# Mutating a nanobody against a DUF1801 protein

The target was a DUF1801 domain-containing protein from a Paracoccaceae bacterium: MRKFADPNVEITFYEFPEPRRELLFDLRDTIYRVSEADKRIGDLSEELRWGDPSYITAQTNSGSTVRLGLFGKTKVALLFHCKTSLVEDFKQKYSNELKYSKNRAIVIDPLSVPPTEILENCIHASLTYKLRDS

The starting binder was a 122-residue nanobody: QVQLQESGGGLVQAGGSLRLSCAASGRTSSITAIGWFRQAPGKEREFVAAVRWNSGRAYNADSVKGRFTISRDNAKNTVSLQMNSLKPEDTAVYYCAAMTYNRATGKYTSYWGQGTQVTVSS

Structure prediction before any mutation:
Amino acid sequence: MRKFADPNVEITFYEFPEPRRELLFDLRDTIYRVSEADKRIGDLSEELRWGDPSYITAQTNSGSTVRLGLFGKTKVALLFHCKTSLVEDFKQKYSNELKYSKNRAIVIDPLSVPPTEILENCIHASLTYKLRDS
Amino acid sequence: QVQLQESGGGLVQAGGSLRLSCAASGRTSSITAIGWFRQAPGKEREFVAAVRWNSGRAYNADSVKGRFTISRDNAKNTVSLQMNSLKPEDTAVYYCAAMTYNRATGKYTSYWGQGTQVTVSS
Repeated sequence: MRKFADPNVEITFYEFPEPRRELLFDLRDTIYRVSEADKRIGDLSEELRWGDPSYITAQTNSGSTVRLGLFGKTKVALLFHCKTSLVEDFKQKYSNELKYSKNRAIVIDPLSVPPTEILENCIHASLTYKLRDS
Repeated sequence: QVQLQESGGGLVQAGGSLRLSCAASGRTSSITAIGWFRQAPGKEREFVAAVRWNSGRAYNADSVKGRFTISRDNAKNTVSLQMNSLKPEDTAVYYCAAMTYNRATGKYTSYWGQGTQVTVSS
């Protein structure tokens, strides 16, 4: 598991209730795996924004921020910036594979097997969002 | 700014107990949580326990659950870590850390104490 540099983020992760905490740790590892696989993304900044762990392309400015959070009483959200077209695009491409909330979140059940490769594609699309127009 | 001072470390036999204390001073109104972290020689720092400043809700790492209890002293701007059923693997330098939030800037910041040694002999 990737080491935490910011104790504010670390304590927030340990406050998440199980089984959602385990899924949120797995999603965190997935975000870093995606960024490490594509050098255009660079090193991510990890910080709290509005209380949520947030992953920012601060080194390269290659994309849009990805956030992690709770959704309702039992689920997890992988959140994307509302001004992007990302979730709308995901709904068209992955309508049967993913669950969504409005145009800002992929909603994931910690008790199901997540579609990891599809989630990697979605995270990658966000972290490279500003590269799609160049 | 926030200053932290740990106390209560020392040498104890396995199965024994210690109580660590963390006293906060300075701009304590910005504190949202205080946590304990520990670092054993040759290992990375690990989370032990935290308490939310206003609510008193506490959270523990799995490795210490049922053995360690973190609590806030309402009167003193202090946080205590009661450590029971101590094991040799609990031997480490224990650090308290204060998590702060600046409402005007939206920034989260942390402050660290200097650490206190806990040694558990078998």

The site comprised a helical stretch of the target from Pro7 to Glu15, nearby Lys3 and Arg21, and a strand and loop running from Glu47 to Gly51. All structures and binding effects described here were computed, and none was measured. Numbering is sequential along each chain and follows no antibody scheme.

At the start, the nanobody's framework residues Phe37, Phe47 and Trp112 together covered the target's Pro7, Glu10, Ile11 and Tyr14. CDR2 faced the target's Glu15, while CDR3 reached from Asn8 to Gly51. Each round mutated the best design so far, the incumbent, and was judged against it.

## Glycine in place of Ser110

Glycine in place of Ser110, in CDR3, was predicted to weaken binding greatly. Serine had packed against the target's Pro7, whereas glycine only grazed Pro7 and Asn8. The binder's Ala97 picked up Pro7, but Met99 lost it, and Phe47 lost the target's Ile11. Removing the side chain probably left a gap and loosened the loop. The starting design remained the incumbent.

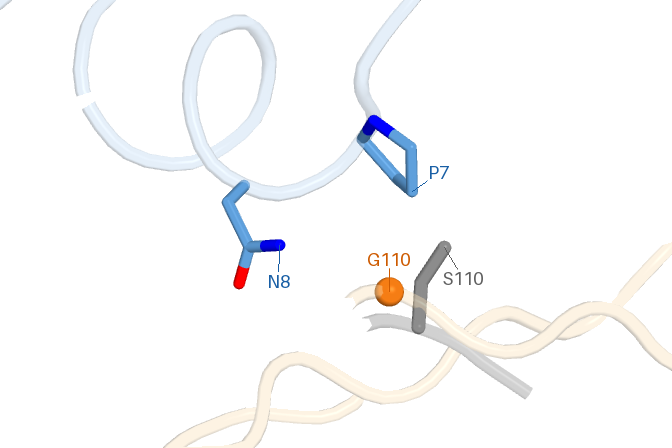
Glycine in place of Ser110 beside the target's Pro7 and Asn8, with the old side chain gray, the new residue orange and the target's residues blue. Each close-up shows one of several predicted models, with close polar atoms joined by dashes; the description keeps to bonds found in a majority of the models.

## Glutamine in place of Met99, arginine in place of Lys107

With glutamine in place of Met99 and arginine in place of Lys107, the nanobody was more likely to bind, by the model. Methionine had lain against the target's Pro7, Asn8 and Ile11. Glutamine, of similar reach but polar, packed on Asn8 and hydrogen-bonded to its backbone and to Thr12. Lysine had made no lasting contact, while arginine lay against the target's Arg49 despite their like charges, as flat guanidinium groups can. Either CDR3 mutation could have contributed, and both were carried forward.

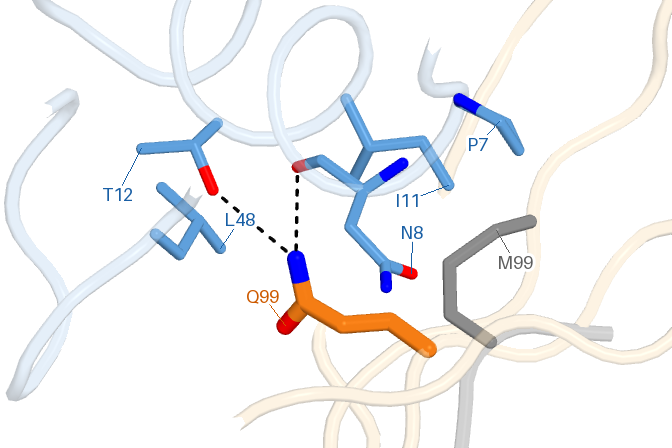
Glutamine in place of Met99, with the target's Pro7, Asn8, Ile11, Thr12 and Leu48.

## Phenylalanine in place of Tyr108

The model expected weaker binding from phenylalanine in place of Tyr108. The new CDR3 ring still packed against the target's Asn8, Leu48 and Gly51, but the hydrogen bond to the Gly51 backbone was gone. Since the two residues differ only by a hydroxyl, that bond was the likely advantage of tyrosine, which stayed.

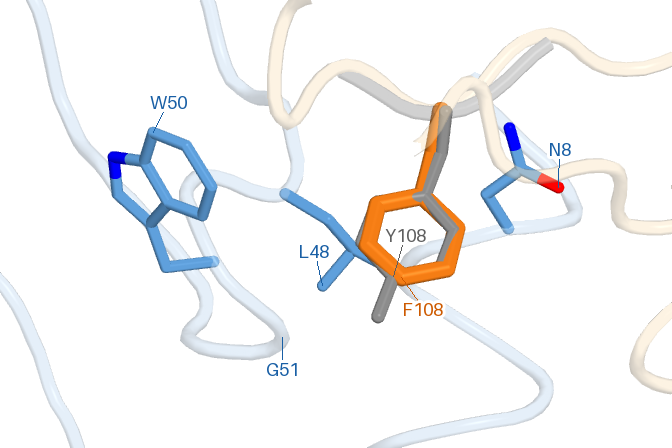
Phenylalanine in place of Tyr108, among the target's Asn8, Leu48, Trp50 and Gly51.

## Arginine in place of Tyr59

Arginine in place of Tyr59, in CDR2, left predicted binding about the same. Both side chains packed on the target's Glu15, but arginine also brought positive charge near its Arg21. Elsewhere, the binder's Arg45 gained a hydrogen bond to the backbone of the target's Ala5. These effects may have offset each other, and the incumbent stood.

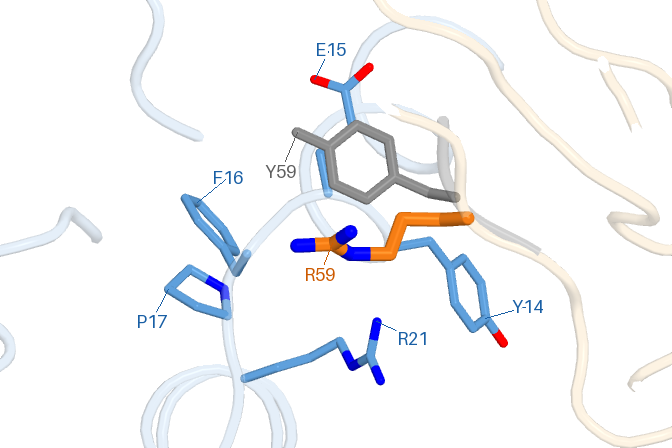
Arginine in place of Tyr59, near the target's Tyr14, Glu15 and Arg21.

## Leucine in place of Thr105, aspartate in place of Arg107

Leucine in place of Thr105, together with aspartate in place of Arg107, made binding far less likely, by the model. CDR3 position 105 had no consistent target contact before or after. Aspartate might have seemed a natural partner for the target's Arg49, but it lost arginine's packing and formed no salt bridge, perhaps being too short. The damage could not be assigned to either mutation alone, and both were dropped.

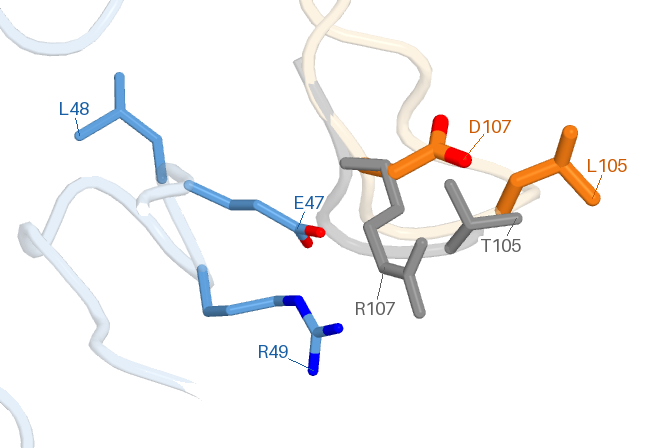
Leucine in place of Thr105 and aspartate in place of Arg107, with the target's Glu47, Leu48 and Arg49.

## Serine in place of Thr105, asparagine in place of Arg107

Serine in place of Thr105 and asparagine in place of Arg107 were together predicted to weaken binding. Neither new residue held a contact with the target, so the packing on its Arg49 again disappeared. The binder's Tyr59 gained contact with the target's Tyr14, apparently too little to compensate, and the pair was discarded.

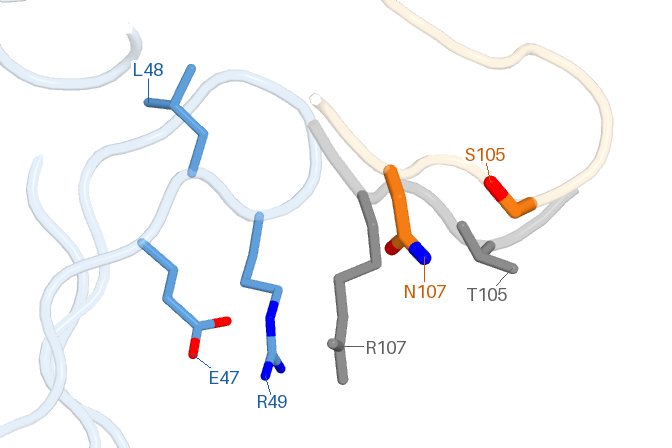
Serine in place of Thr105 and asparagine in place of Arg107, alongside the target's Glu47 to Arg49.

## Lysine in place of Gly35

With lysine in place of Gly35, in CDR1, the modelled likelihood of binding fell sharply. Glycine had just brushed the target's Ile11. The mutant could not be placed on the target reliably, so its contacts were unknown, but a long, charged side chain probably had no room beside that hydrophobic residue. Glycine was retained.

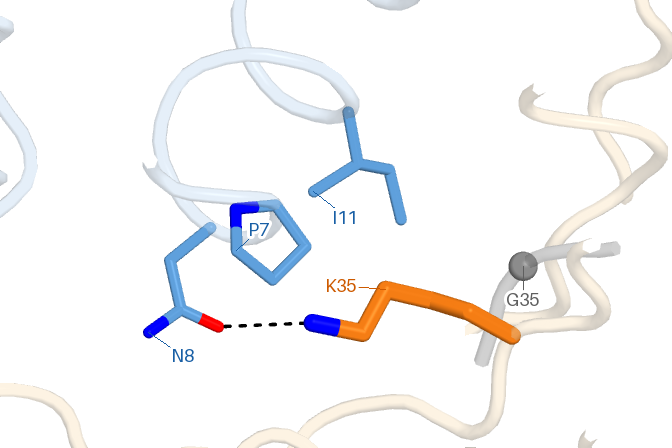
Lysine in place of Gly35, with the target's Pro7, Asn8 and Ile11.

## Valine in place of Ala50

Valine in place of Ala50, in CDR2, was predicted to weaken binding substantially. Valine touched the target's Ile11 as alanine had, but two hydrogen bonds vanished: from the binder's Gln99 to the target's Thr12, and from the Thr109 backbone to the target's Asn8. The added bulk may have nudged the helix away from CDR3. The incumbent kept alanine.

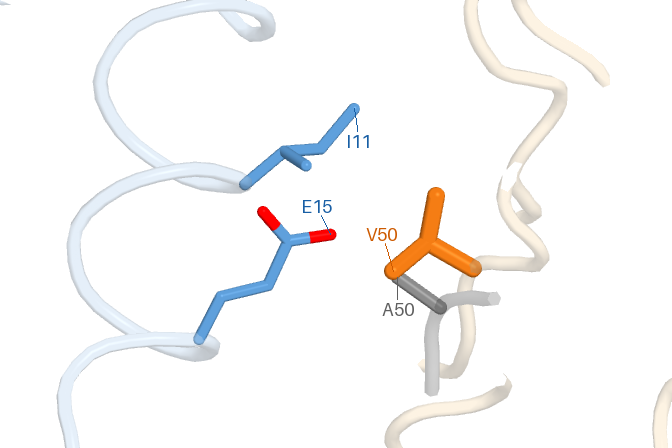
Valine in place of Ala50, next to the target's Ile11 and Glu15.

## Glutamine in place of Arg107

The nanobody was less likely to bind, by the model, with glutamine in place of Arg107, and the mutation was set aside. Glutamine removed the like-charge pairing with the target's Arg49 but also the packing. Made alone, this change suggested that arginine's contact outweighed any repulsion.

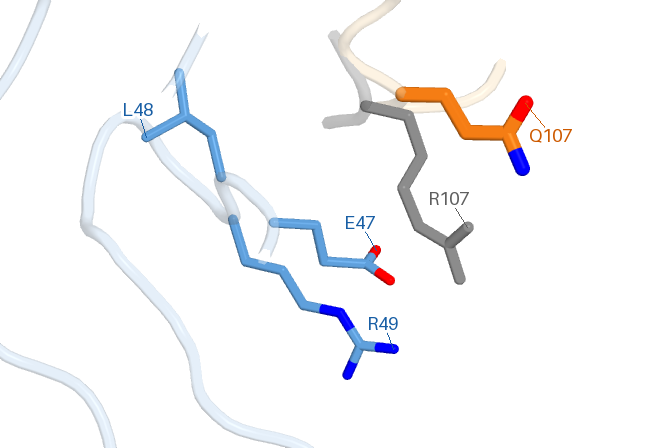
Glutamine in place of Arg107, with the target's Glu47, Leu48 and Arg49.

## Tyrosine in place of Arg107

Tyrosine in place of Arg107 made little difference to predicted binding. The ring preserved the packing against the target's Arg49 without a positive charge. Taken with the other substitutions here, this suggested that a large, flat group mattered more than charge. Arginine remained in the incumbent.

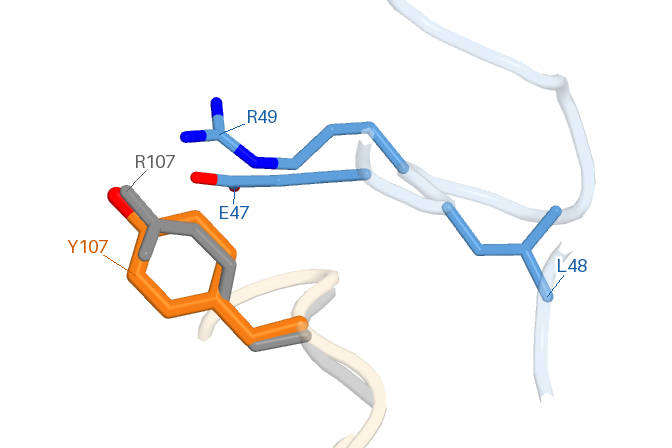
Tyrosine in place of Arg107, beside the target's Glu47, Leu48 and Arg49.

## Proline in place of Tyr108

Proline in place of Tyr108 left the nanobody much less likely to bind, by the model, and was rejected. No dependable complex emerged. Proline lacks the aromatic ring that had lain against the target's Asn8 and Leu48 and the hydroxyl that had reached Gly51, and it may also have distorted CDR3.

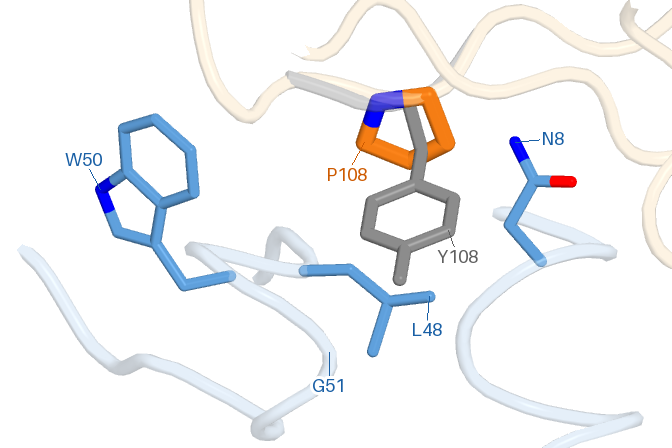
Proline in place of Tyr108, with the target's Asn8, Leu48, Trp50 and Gly51.

## Isoleucine in place of Ser110

Isoleucine in place of Ser110 was predicted to strengthen binding and entered the incumbent. Where serine had packed only on the target's Pro7, isoleucine covered Asn8 too. In CDR2, Arg52 gained packing on the target's Glu15, and Tyr59 met Tyr14 and hydrogen-bonded to the Ile11 backbone. The target's Asn8 did lose its packing with Gln99 and its bond to the Thr109 backbone. Still, the progression from glycine through serine to isoleucine suggested a space that benefited from filling.

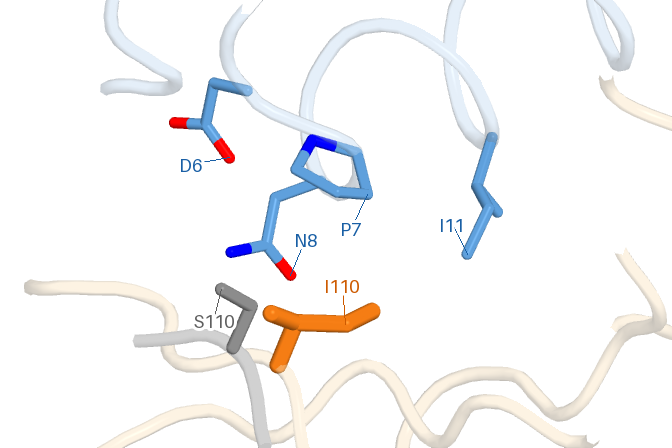
Isoleucine in place of Ser110, near the target's Asp6, Pro7, Asn8 and Ile11.

## Asparagine in place of Gln99, isoleucine in place of Tyr108

A large predicted loss of binding followed from asparagine in place of Gln99 and isoleucine in place of Tyr108. The model found no trustworthy binding arrangement. The shorter asparagine may have fallen short of the target's Asn8 backbone and Thr12, and isoleucine had no hydroxyl for Gly51. Their separate effects were unresolved, and neither was kept.

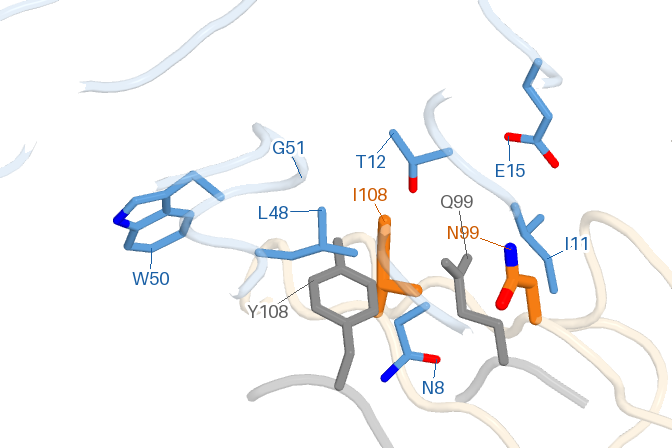
Asparagine in place of Gln99 and isoleucine in place of Tyr108, with target residues including Asn8, Thr12, Leu48 and Gly51.

## Leucine in place of Gln99, serine in place of Thr109

Leucine in place of Gln99, with serine in place of Thr109, was predicted to weaken binding markedly. Leucine packed on the target's Pro7, Asn8 and Ile11, much as methionine had, but gave up both of glutamine's hydrogen bonds. Serine's backbone bonded to Asn8, which threonine had only skimmed. The binder's Ala50 regained the target's Ile11, while Phe37, Tyr59 and Ile110 each lost a contact. Losing glutamine's bonds was a plausible cause, though it was not isolated. The incumbent was unchanged.

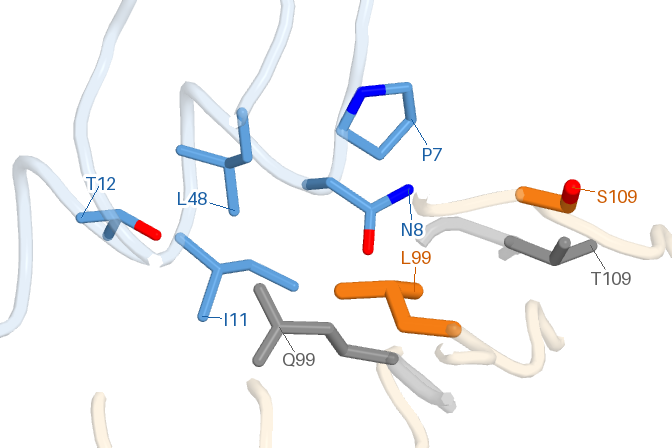
Leucine in place of Gln99 and serine in place of Thr109, with the target's Pro7, Asn8, Ile11, Thr12 and Leu48.

## Leucine in place of Tyr101

Leucine in place of Tyr101, in CDR3, made the nanobody more likely to bind, by the model, and was adopted. Both residues made only glancing contact with the target's Trp50, so direct contacts did not explain the gain. The loop may have settled differently, since Gln99 recovered its packing on the target's Asn8 and Tyr108 reached Arg49. The framework's Lys65 also came near the like-charged target Arg21.

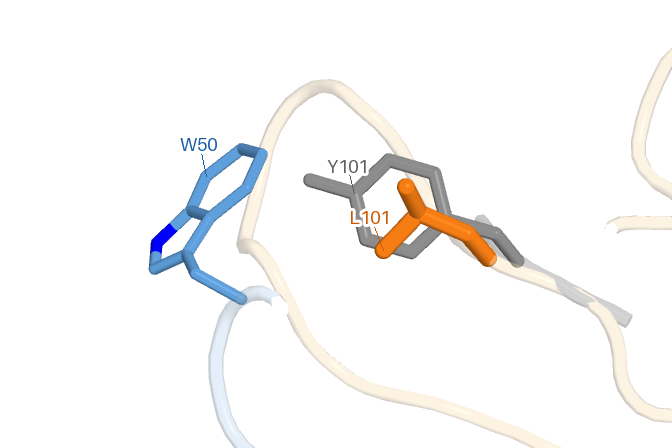
Leucine in place of Tyr101, beside the target's Trp50.

## The final design and the target's preferences

The best design overall carried Gln99, Leu101, Arg107 and Ile110, all in CDR3: QVQLQESGGGLVQAGGSLRLSCAASGRTSSITAIGWFRQAPGKEREFVAAVRWNSGRAYNADSVKGRFTISRDNAKNTVSLQMNSLKPEDTAVYYCAAQTLNRATGRYTIYWGQGTQVTVSS

It was far more likely to bind than the starting nanobody, by the model, and its interface was predicted with confidence.

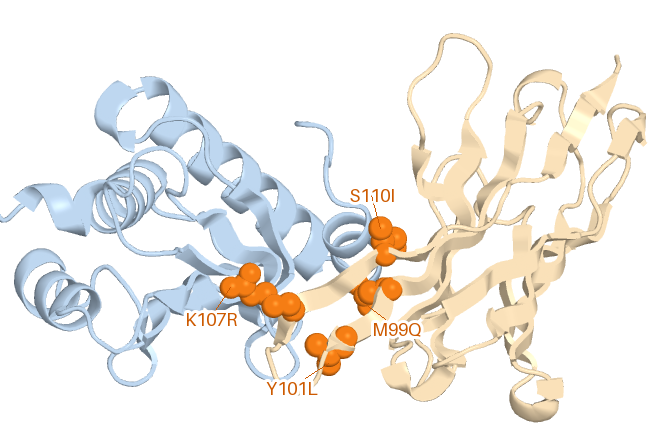
The whole final complex, with the target pale blue, the binder pale orange and the side chains that differ from the start as orange spheres.

The predictions favored a binder that covered the target's Pro7 and Ile11 with hydrophobic side chains and met nearby polar groups with hydrogen bonds. Phe37, Phe47 and Trp112 provided that cover throughout, and isoleucine at 110 extended it. Arg52 and Arg57 formed salt bridges with the target's Glu15 in the final model, though neither was varied.

Within CDR3, the favored designs had glutamine at 99, bonding to the target's Asn8 backbone and Thr12, and tyrosine at 108, bonding to Gly51. Position 107 suited a large, flat side chain against the target's Arg49, and in the final model arginine there also formed a salt bridge with Glu47. Leucine was preferred to tyrosine at 101, for uncertain reasons.

The predictions argued against added bulk at binder positions 35 and 50 beside the target's Ile11, glycine at 110, smaller polar residues at 107, and any of the tested replacements for Tyr108.